The target was a DUF6968 domain-containing protein, possibly just one domain of it: MKRDEYVSIRKLSGVRGSGEAVDITVAVGIPYRDEKMDSWACPVKAEGLFKKLADQHGIDSWQAFRLCQKLVVSLLHDFLDKGGKLYIFGEDKEMTYEEIEEFF

The starting binder was a nanobody (VHH), numbered here sequentially along its chain: QVQLVESGGGLVQPGGSLRLSCAASGFTFRDANMNWYRQVPGQGLEWVTSIDFFGLTDYADSVKGRFTVSRDNPKSTVSLQMNSLKPEDTGVYYCMAIEPGSKPKLHWGQGTQVTVSS

The site had two main parts. Target Phe50 to Ala54 lay against the binder's framework, with backbone hydrogen bonds to Leu45 and Trp47. A helical face bearing target Lys70, Leu71, Ser74, Leu75 and Asp78 met the binder's CDR3 and Trp108. Elsewhere, CDR2 reached target Met37, and binder Lys103 paired with target Glu101.

All structures and outcomes here came from computation, with no assay behind them. Each mutant was made from, and compared with, the best design so far, called the baseline.

## Mutant 1: F54G and I98M

Binder Phe54, in CDR2, had no lasting contact with the target, and Ile98, in CDR3, only grazed target Leu71. The mutant ranked better and became the baseline.

Gly54 stayed clear of the target, while Met98 brushed target Gln56 and Leu71. Binder Lys105 gained a salt bridge to target Asp81. Flexible methionine may have helped CDR3 settle, but neither edit was tested alone.

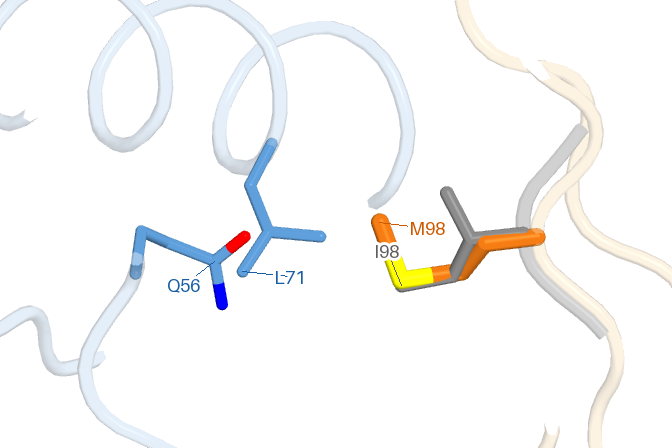
I98M near target Gln56 and Leu71, with the old side chain gray, the new one orange and target residues blue. Only one of the repeated predictions is pictured each time, with dashes for its possible hydrogen bonds; a bond that most other predictions lack is treated as absent in the text.

## Mutant 2: L106V

Leu106, in CDR3, rested against target Ser74 and Leu75. With valine there, predicted affinity was about the same, and the baseline stood.

Val106 kept both contacts and added target Asp78, while binder Met98 closed in on target Leu71. A smaller hydrophobic side chain apparently covered this helical surface adequately.

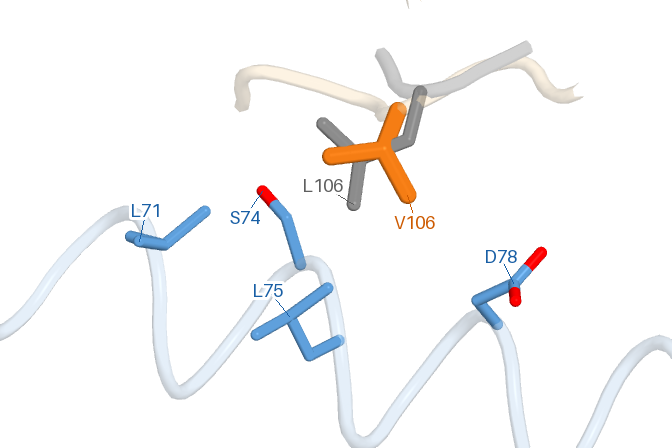
L106V with target Leu71, Ser74, Leu75 and Asp78.

## Mutant 3: S50I and L56F

In CDR2, Ser50 lightly touched target Ala54, and Leu56 lay against target Met37. This mutant scored below the baseline and was dropped.

Ile50 pressed on target Ala54, and Phe56 contacted target Met37 and His57, but the binder sat in a different pose. The added bulk may have been hard to fit in the original orientation.

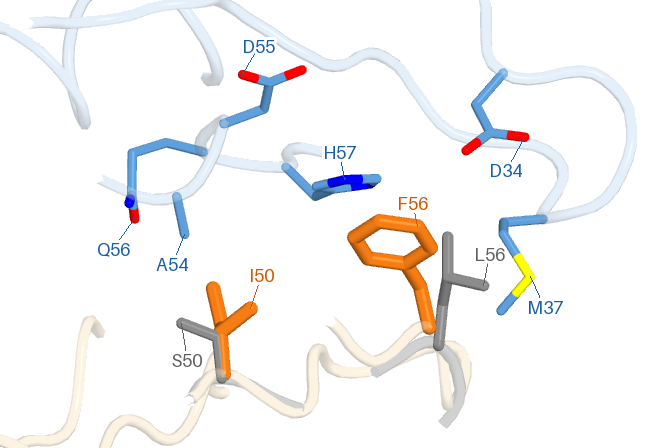
L56F and S50I, with the old binder laid onto the new pose, near target Asp34, Met37, Ala54, Asp55, Gln56 and His57.

## Mutant 4: D58N

Asp58, in CDR2, leaned on target Met37. The calculation strongly disfavored the edit, which was discarded.

The binder could no longer be placed with confidence, so no new contacts could be read. Asparagine is close to aspartate in size but is neutral and replaces one acceptor oxygen with a donor group. Charge or hydrogen bonding therefore probably mattered, which the Met37 contact alone did not explain.

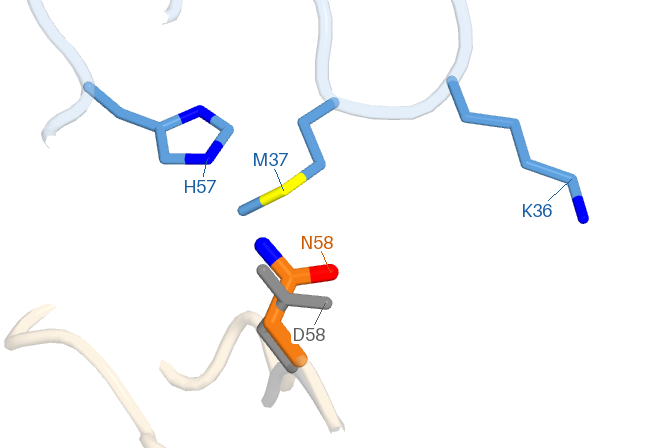
D58N with target Lys36, Met37 and His57.

## Mutant 5: S102D and L106T

These CDR3 edits replaced Ser102, which skimmed target Lys70, and Leu106, which covered target Ser74 and Leu75. The pair came out behind in the prediction and was not kept.

Asp102 made no persistent contact. Thr106 hydrogen-bonded to target Ser74 but lost Leu75. Binder Pro104 also lost its backbone bond to Ser74, and Lys105 its salt bridge to target Asp81. Since similarly sized valine had been tolerated, threonine's polarity was a plausible cause, though Asp102 may have contributed.

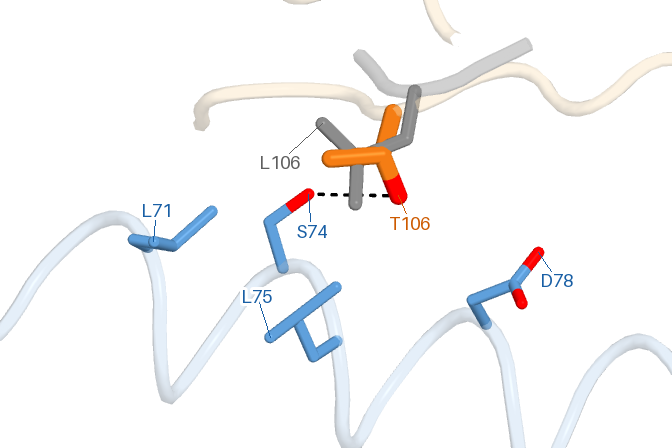
L106T with target Leu71, Ser74, Leu75 and Asp78.

## Mutant 6: S50F and S102Q

Both binder serines made only glancing contacts, Ser50 with target Ala54 and Ser102 with target Lys70. Predicted affinity was lower, so the baseline remained.

Phe50 spread across target Met37, Ala54 and His57, and Gln102 still only skimmed Lys70. Binder Trp108 lost its hydrogen bond to target Asp78. As in mutant 3, bulk at position 50 may have added local contact while disturbing the wider fit.

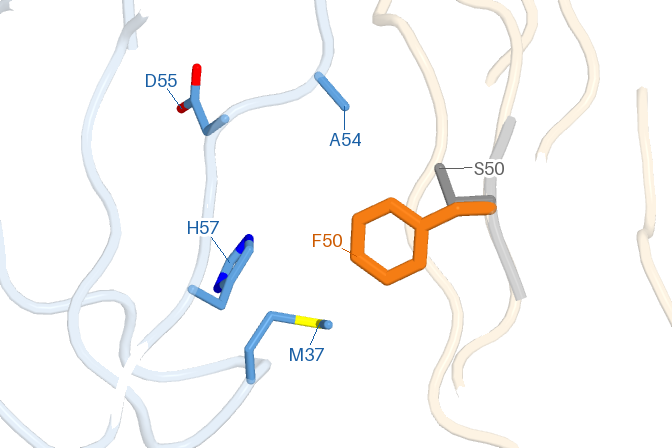
S50F with target Met37, Ala54, Asp55 and His57.

## Mutant 7: T57G

Thr57, in CDR2, had marginal contact with target Met37. The mutant ranked level with the baseline and did not replace it.

Gly57 grazed target Lys36 and Met37, and binder Asp58 came near the like charge of target Asp34. The threonine side chain seemed to contribute little.

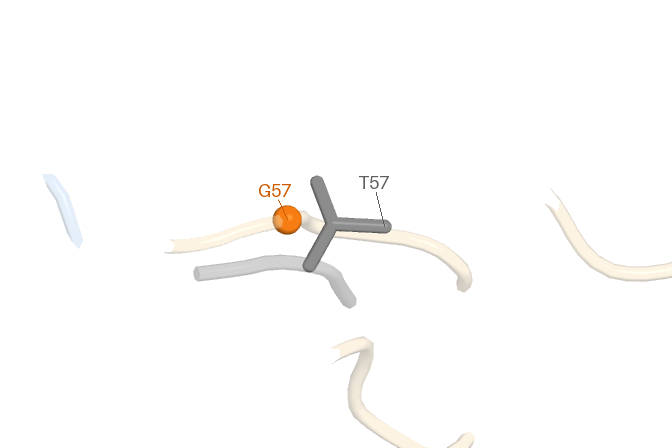
T57G, with no target residue close enough to be drawn.

## Mutant 8: P100E

Pro100, in CDR3, had no regular partner on the target. The calculation favored the edit, and it was carried forward.

Glu100 had no consistent contact either, but binder Gly101 gained a backbone hydrogen bond to target Lys70. Binder Met98 settled against target Leu71, and binder Glu46 against target Lys52. The benefit was probably indirect: proline restricts the backbone, and removing it may have let the loop fit the helix more closely.

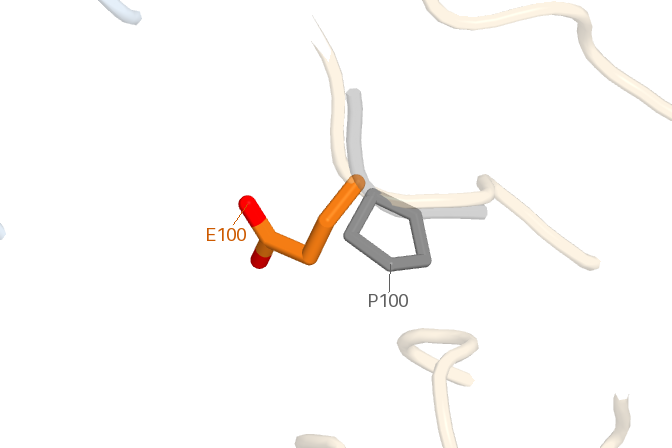
P100E, with no target residue near enough to be shown.

## Mutant 9: D58N and S102K

In the new baseline, binder Asp58 contacted target Met37 and hydrogen-bonded to target His57, while Ser102 brushed target Lys70. The mutant ranked far worse and was set aside.

No reliable pose emerged. D58N had done this alone in mutant 4, making it the likelier cause, perhaps by weakening the His57 bond. The effect of Lys102 could not be separated.

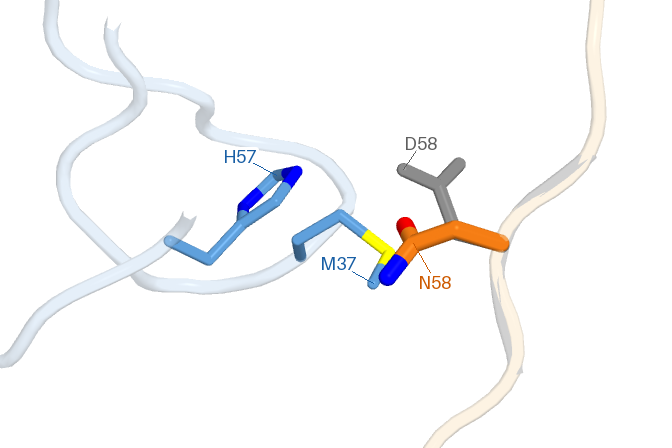
D58N, with the mutant laid onto the earlier design's pose, near target Met37 and His57.

## Mutant 10: L56K and P104L

Leu56, in CDR2, lay against target Met37, and Pro104, in CDR3, made a backbone hydrogen bond to target Ser74. Predicted affinity was much higher, and this became the baseline.

Lys56 kept the Met37 contact and hydrogen-bonded to that residue's backbone. Leu104 retained the Ser74 bond while covering target Lys70 and Leu71. Binder Tyr37 gained a bond to the backbone of target Ala54, and binder Leu106 reached Leu71. In exchange, the binder lost the contacts of Glu46 with target Lys52 and Met98 with Leu71, while Asp58 lost its His57 bond and approached target Asp34.

Either edit could have helped: lysine offers a greasy stem with a polar tip, and leucine suits a hydrophobic helical face.

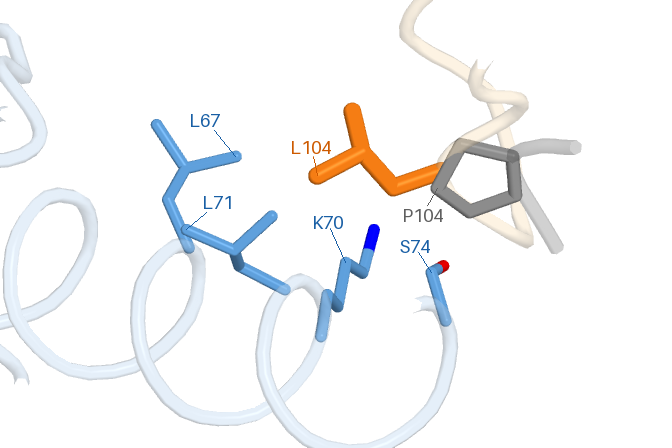
P104L with target Leu67, Lys70, Leu71 and Ser74.

## Mutant 11: E100N and L106R

In CDR3, Glu100 now touched target Leu67, and Leu106 sat against target Leu71, Ser74 and Leu75. The mutant scored far below the baseline and was rejected.

Its placement was too uncertain to show contacts. A long, charged arginine would be a poor match for two target leucines, although the loss of Glu100 could also have mattered.

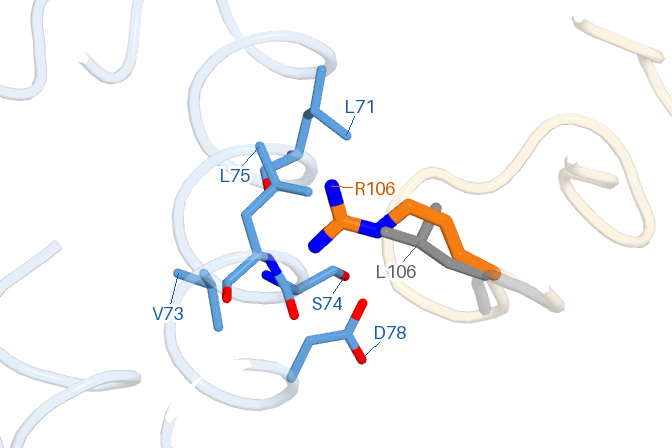
L106R, with the mutant laid onto the earlier design's pose, near target Leu71, Val73, Ser74, Leu75 and Asp78.

## Mutant 12: S50D and L104M

Binder Ser50 grazed target Ala54, while Leu104 covered target Lys70 and Leu71 and bonded through its backbone to Ser74. The prediction was essentially a tie, and the baseline was retained.

Asp50 remained a light contact. Met104 preserved leucine's interactions and extended to target Leu67. A fairly small residue at 50 and a flexible hydrophobic one at 104 both seemed acceptable.

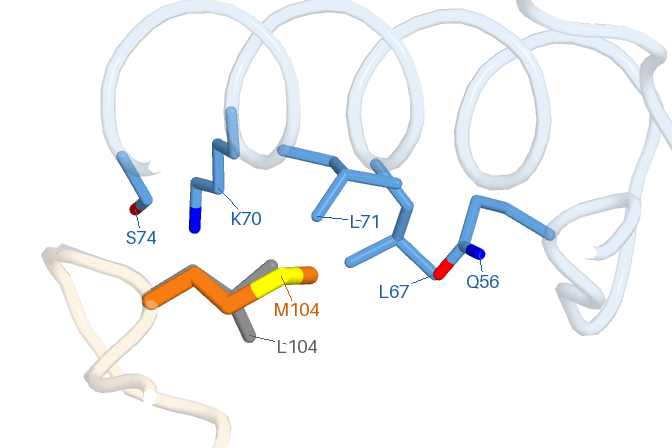
L104M with target Gln56, Leu67, Lys70, Leu71 and Ser74.

## Mutant 13: M98S and K103N

In CDR3, Met98 lightly touched target Gln56 and Leu71, and Lys103 formed a salt bridge with target Glu101. The pair came out far behind in the prediction and was abandoned.

Ser98 fell out of contact, and Asn103 made a backbone bond to target Ser74 but no salt bridge. Binder Tyr37, Glu46 and Trp108 lost their polar links to target Ala54, Lys51 and Asp78, respectively. Losing the charge pair, the methionine's bulk or both may have unsettled the whole interface.

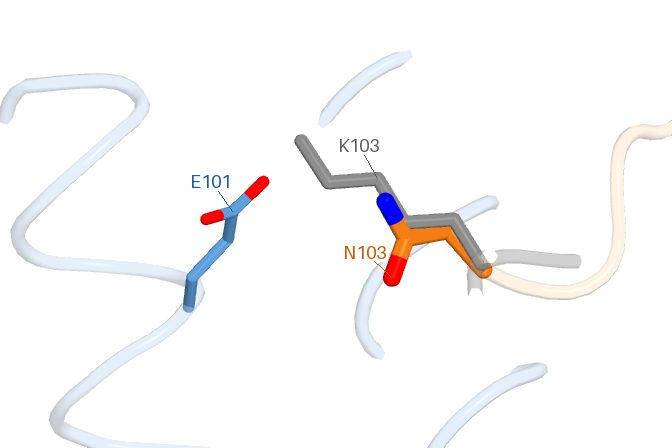
K103N with target Glu101.

## Mutant 14: L104Y

Binder Leu104 lay over target Lys70 and Leu71, its backbone bonded to target Ser74. With tyrosine, predicted affinity was much lower, so leucine stayed.

Tyr104 kept all those contacts, yet the framework lost Tyr37's bond to target Ala54 and Glu46's salt bridge to target Lys51. The large, rigid ring may have shifted the binder in a way that leucine and methionine did not.

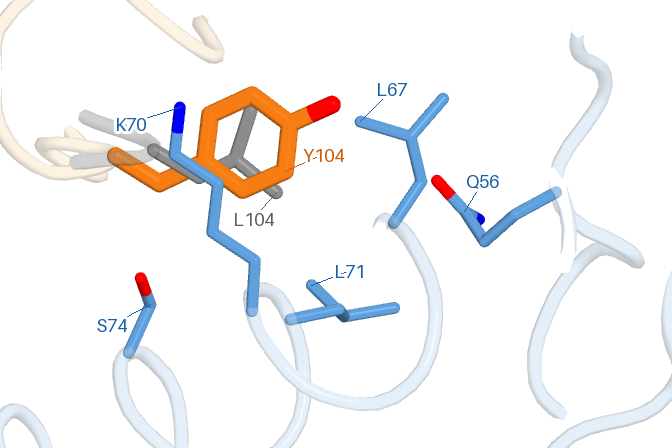
L104Y with target Gln56, Leu67, Lys70, Leu71 and Ser74.

## Mutant 15: T57Q

Binder Thr57 sat at the fringe of target Met37. The calculation showed no clear preference, leaving the baseline in place.

Gln57 made the same faint contact. Together with the glycine result, this suggested that the side chain here mattered little.

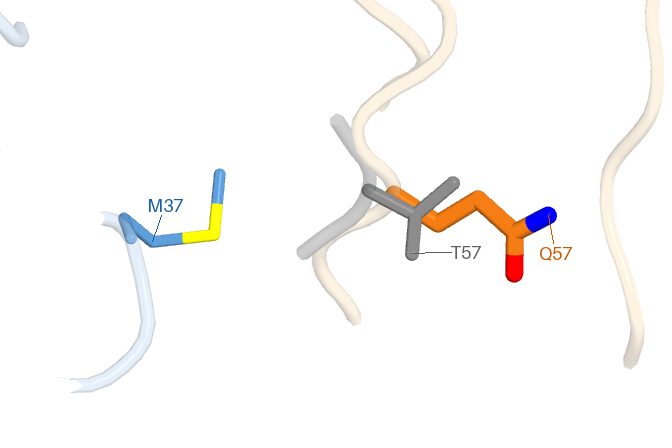
T57Q with target Met37.

## Mutant 16: K56Y and L104Y

Binder Lys56 lay against target Met37 and bonded to its backbone, while Leu104 contacted target Lys70, Leu71 and Ser74. This mutant ranked far worse and was not adopted.

Tyr56 kept the Met37 contact without the bond. Tyr104 added a hydrogen bond to target Gln56, but binder Tyr37 and Leu45 lost their bonds to the backbones of target Ala54 and Lys52. L104Y alone had already been costly, so the share of K56Y remained unclear.

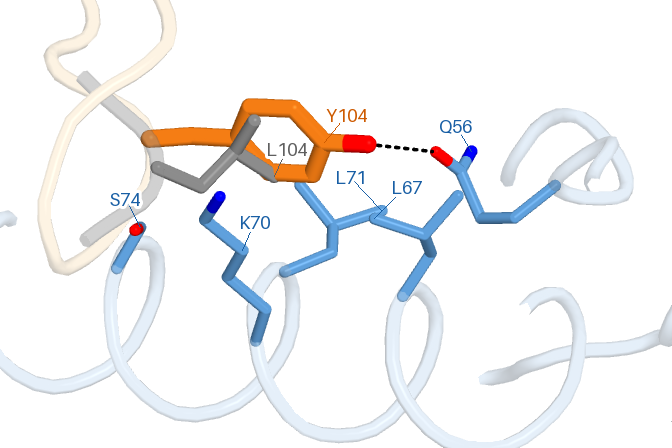
L104Y in the double mutant, with target Gln56, Leu67, Lys70, Leu71 and Ser74.

## The resulting design

The best design was mutant 10, carrying F54G, L56K, I98M, P100E and P104L. It ranked far better than the start, and its predicted interface was confident.

Its sequence was: QVQLVESGGGLVQPGGSLRLSCAASGFTFRDANMNWYRQVPGQGLEWVTSIDFGGKTDYADSVKGRFTVSRDNPKSTVSLQMNSLKPEDTGVYYCMAMEEGSKLKLHWGQGTQVTVSS

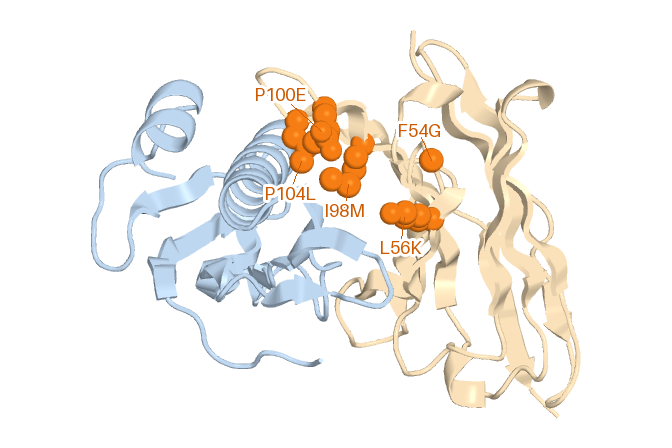
The whole final complex, with the target pale blue, the binder pale orange and side chains that differ from the start as orange spheres.

## What the target wanted

The predictions favored an intact framework grip on target Phe50 to Ala54, carried by binder Tyr37, Gln43, Leu45, Glu46 and Trp47, with Trp108 linking target Phe50 and Asp78. These residues were never edited, but several disfavored mutants lost their polar bonds.

Against the target helix, the calculation preferred medium-sized hydrophobic side chains in CDR3: leucine or methionine at 104, and leucine or valine at 106. It also favored glutamate over proline at 100, and designs that kept Met98 and the Lys103 salt bridge to target Glu101. Near target Met37, it favored aspartate at binder position 58 and, with less certainty, lysine at 56, while 57 was permissive.

The clearest things to avoid, by these predictions, were asparagine at 58 and tyrosine at 104. Bulky hydrophobic residues at 50 and polar or charged ones at 106 were also suspect, though tested only alongside other edits. Extra local contacts tended to be worth little when bonds elsewhere in the interface were lost.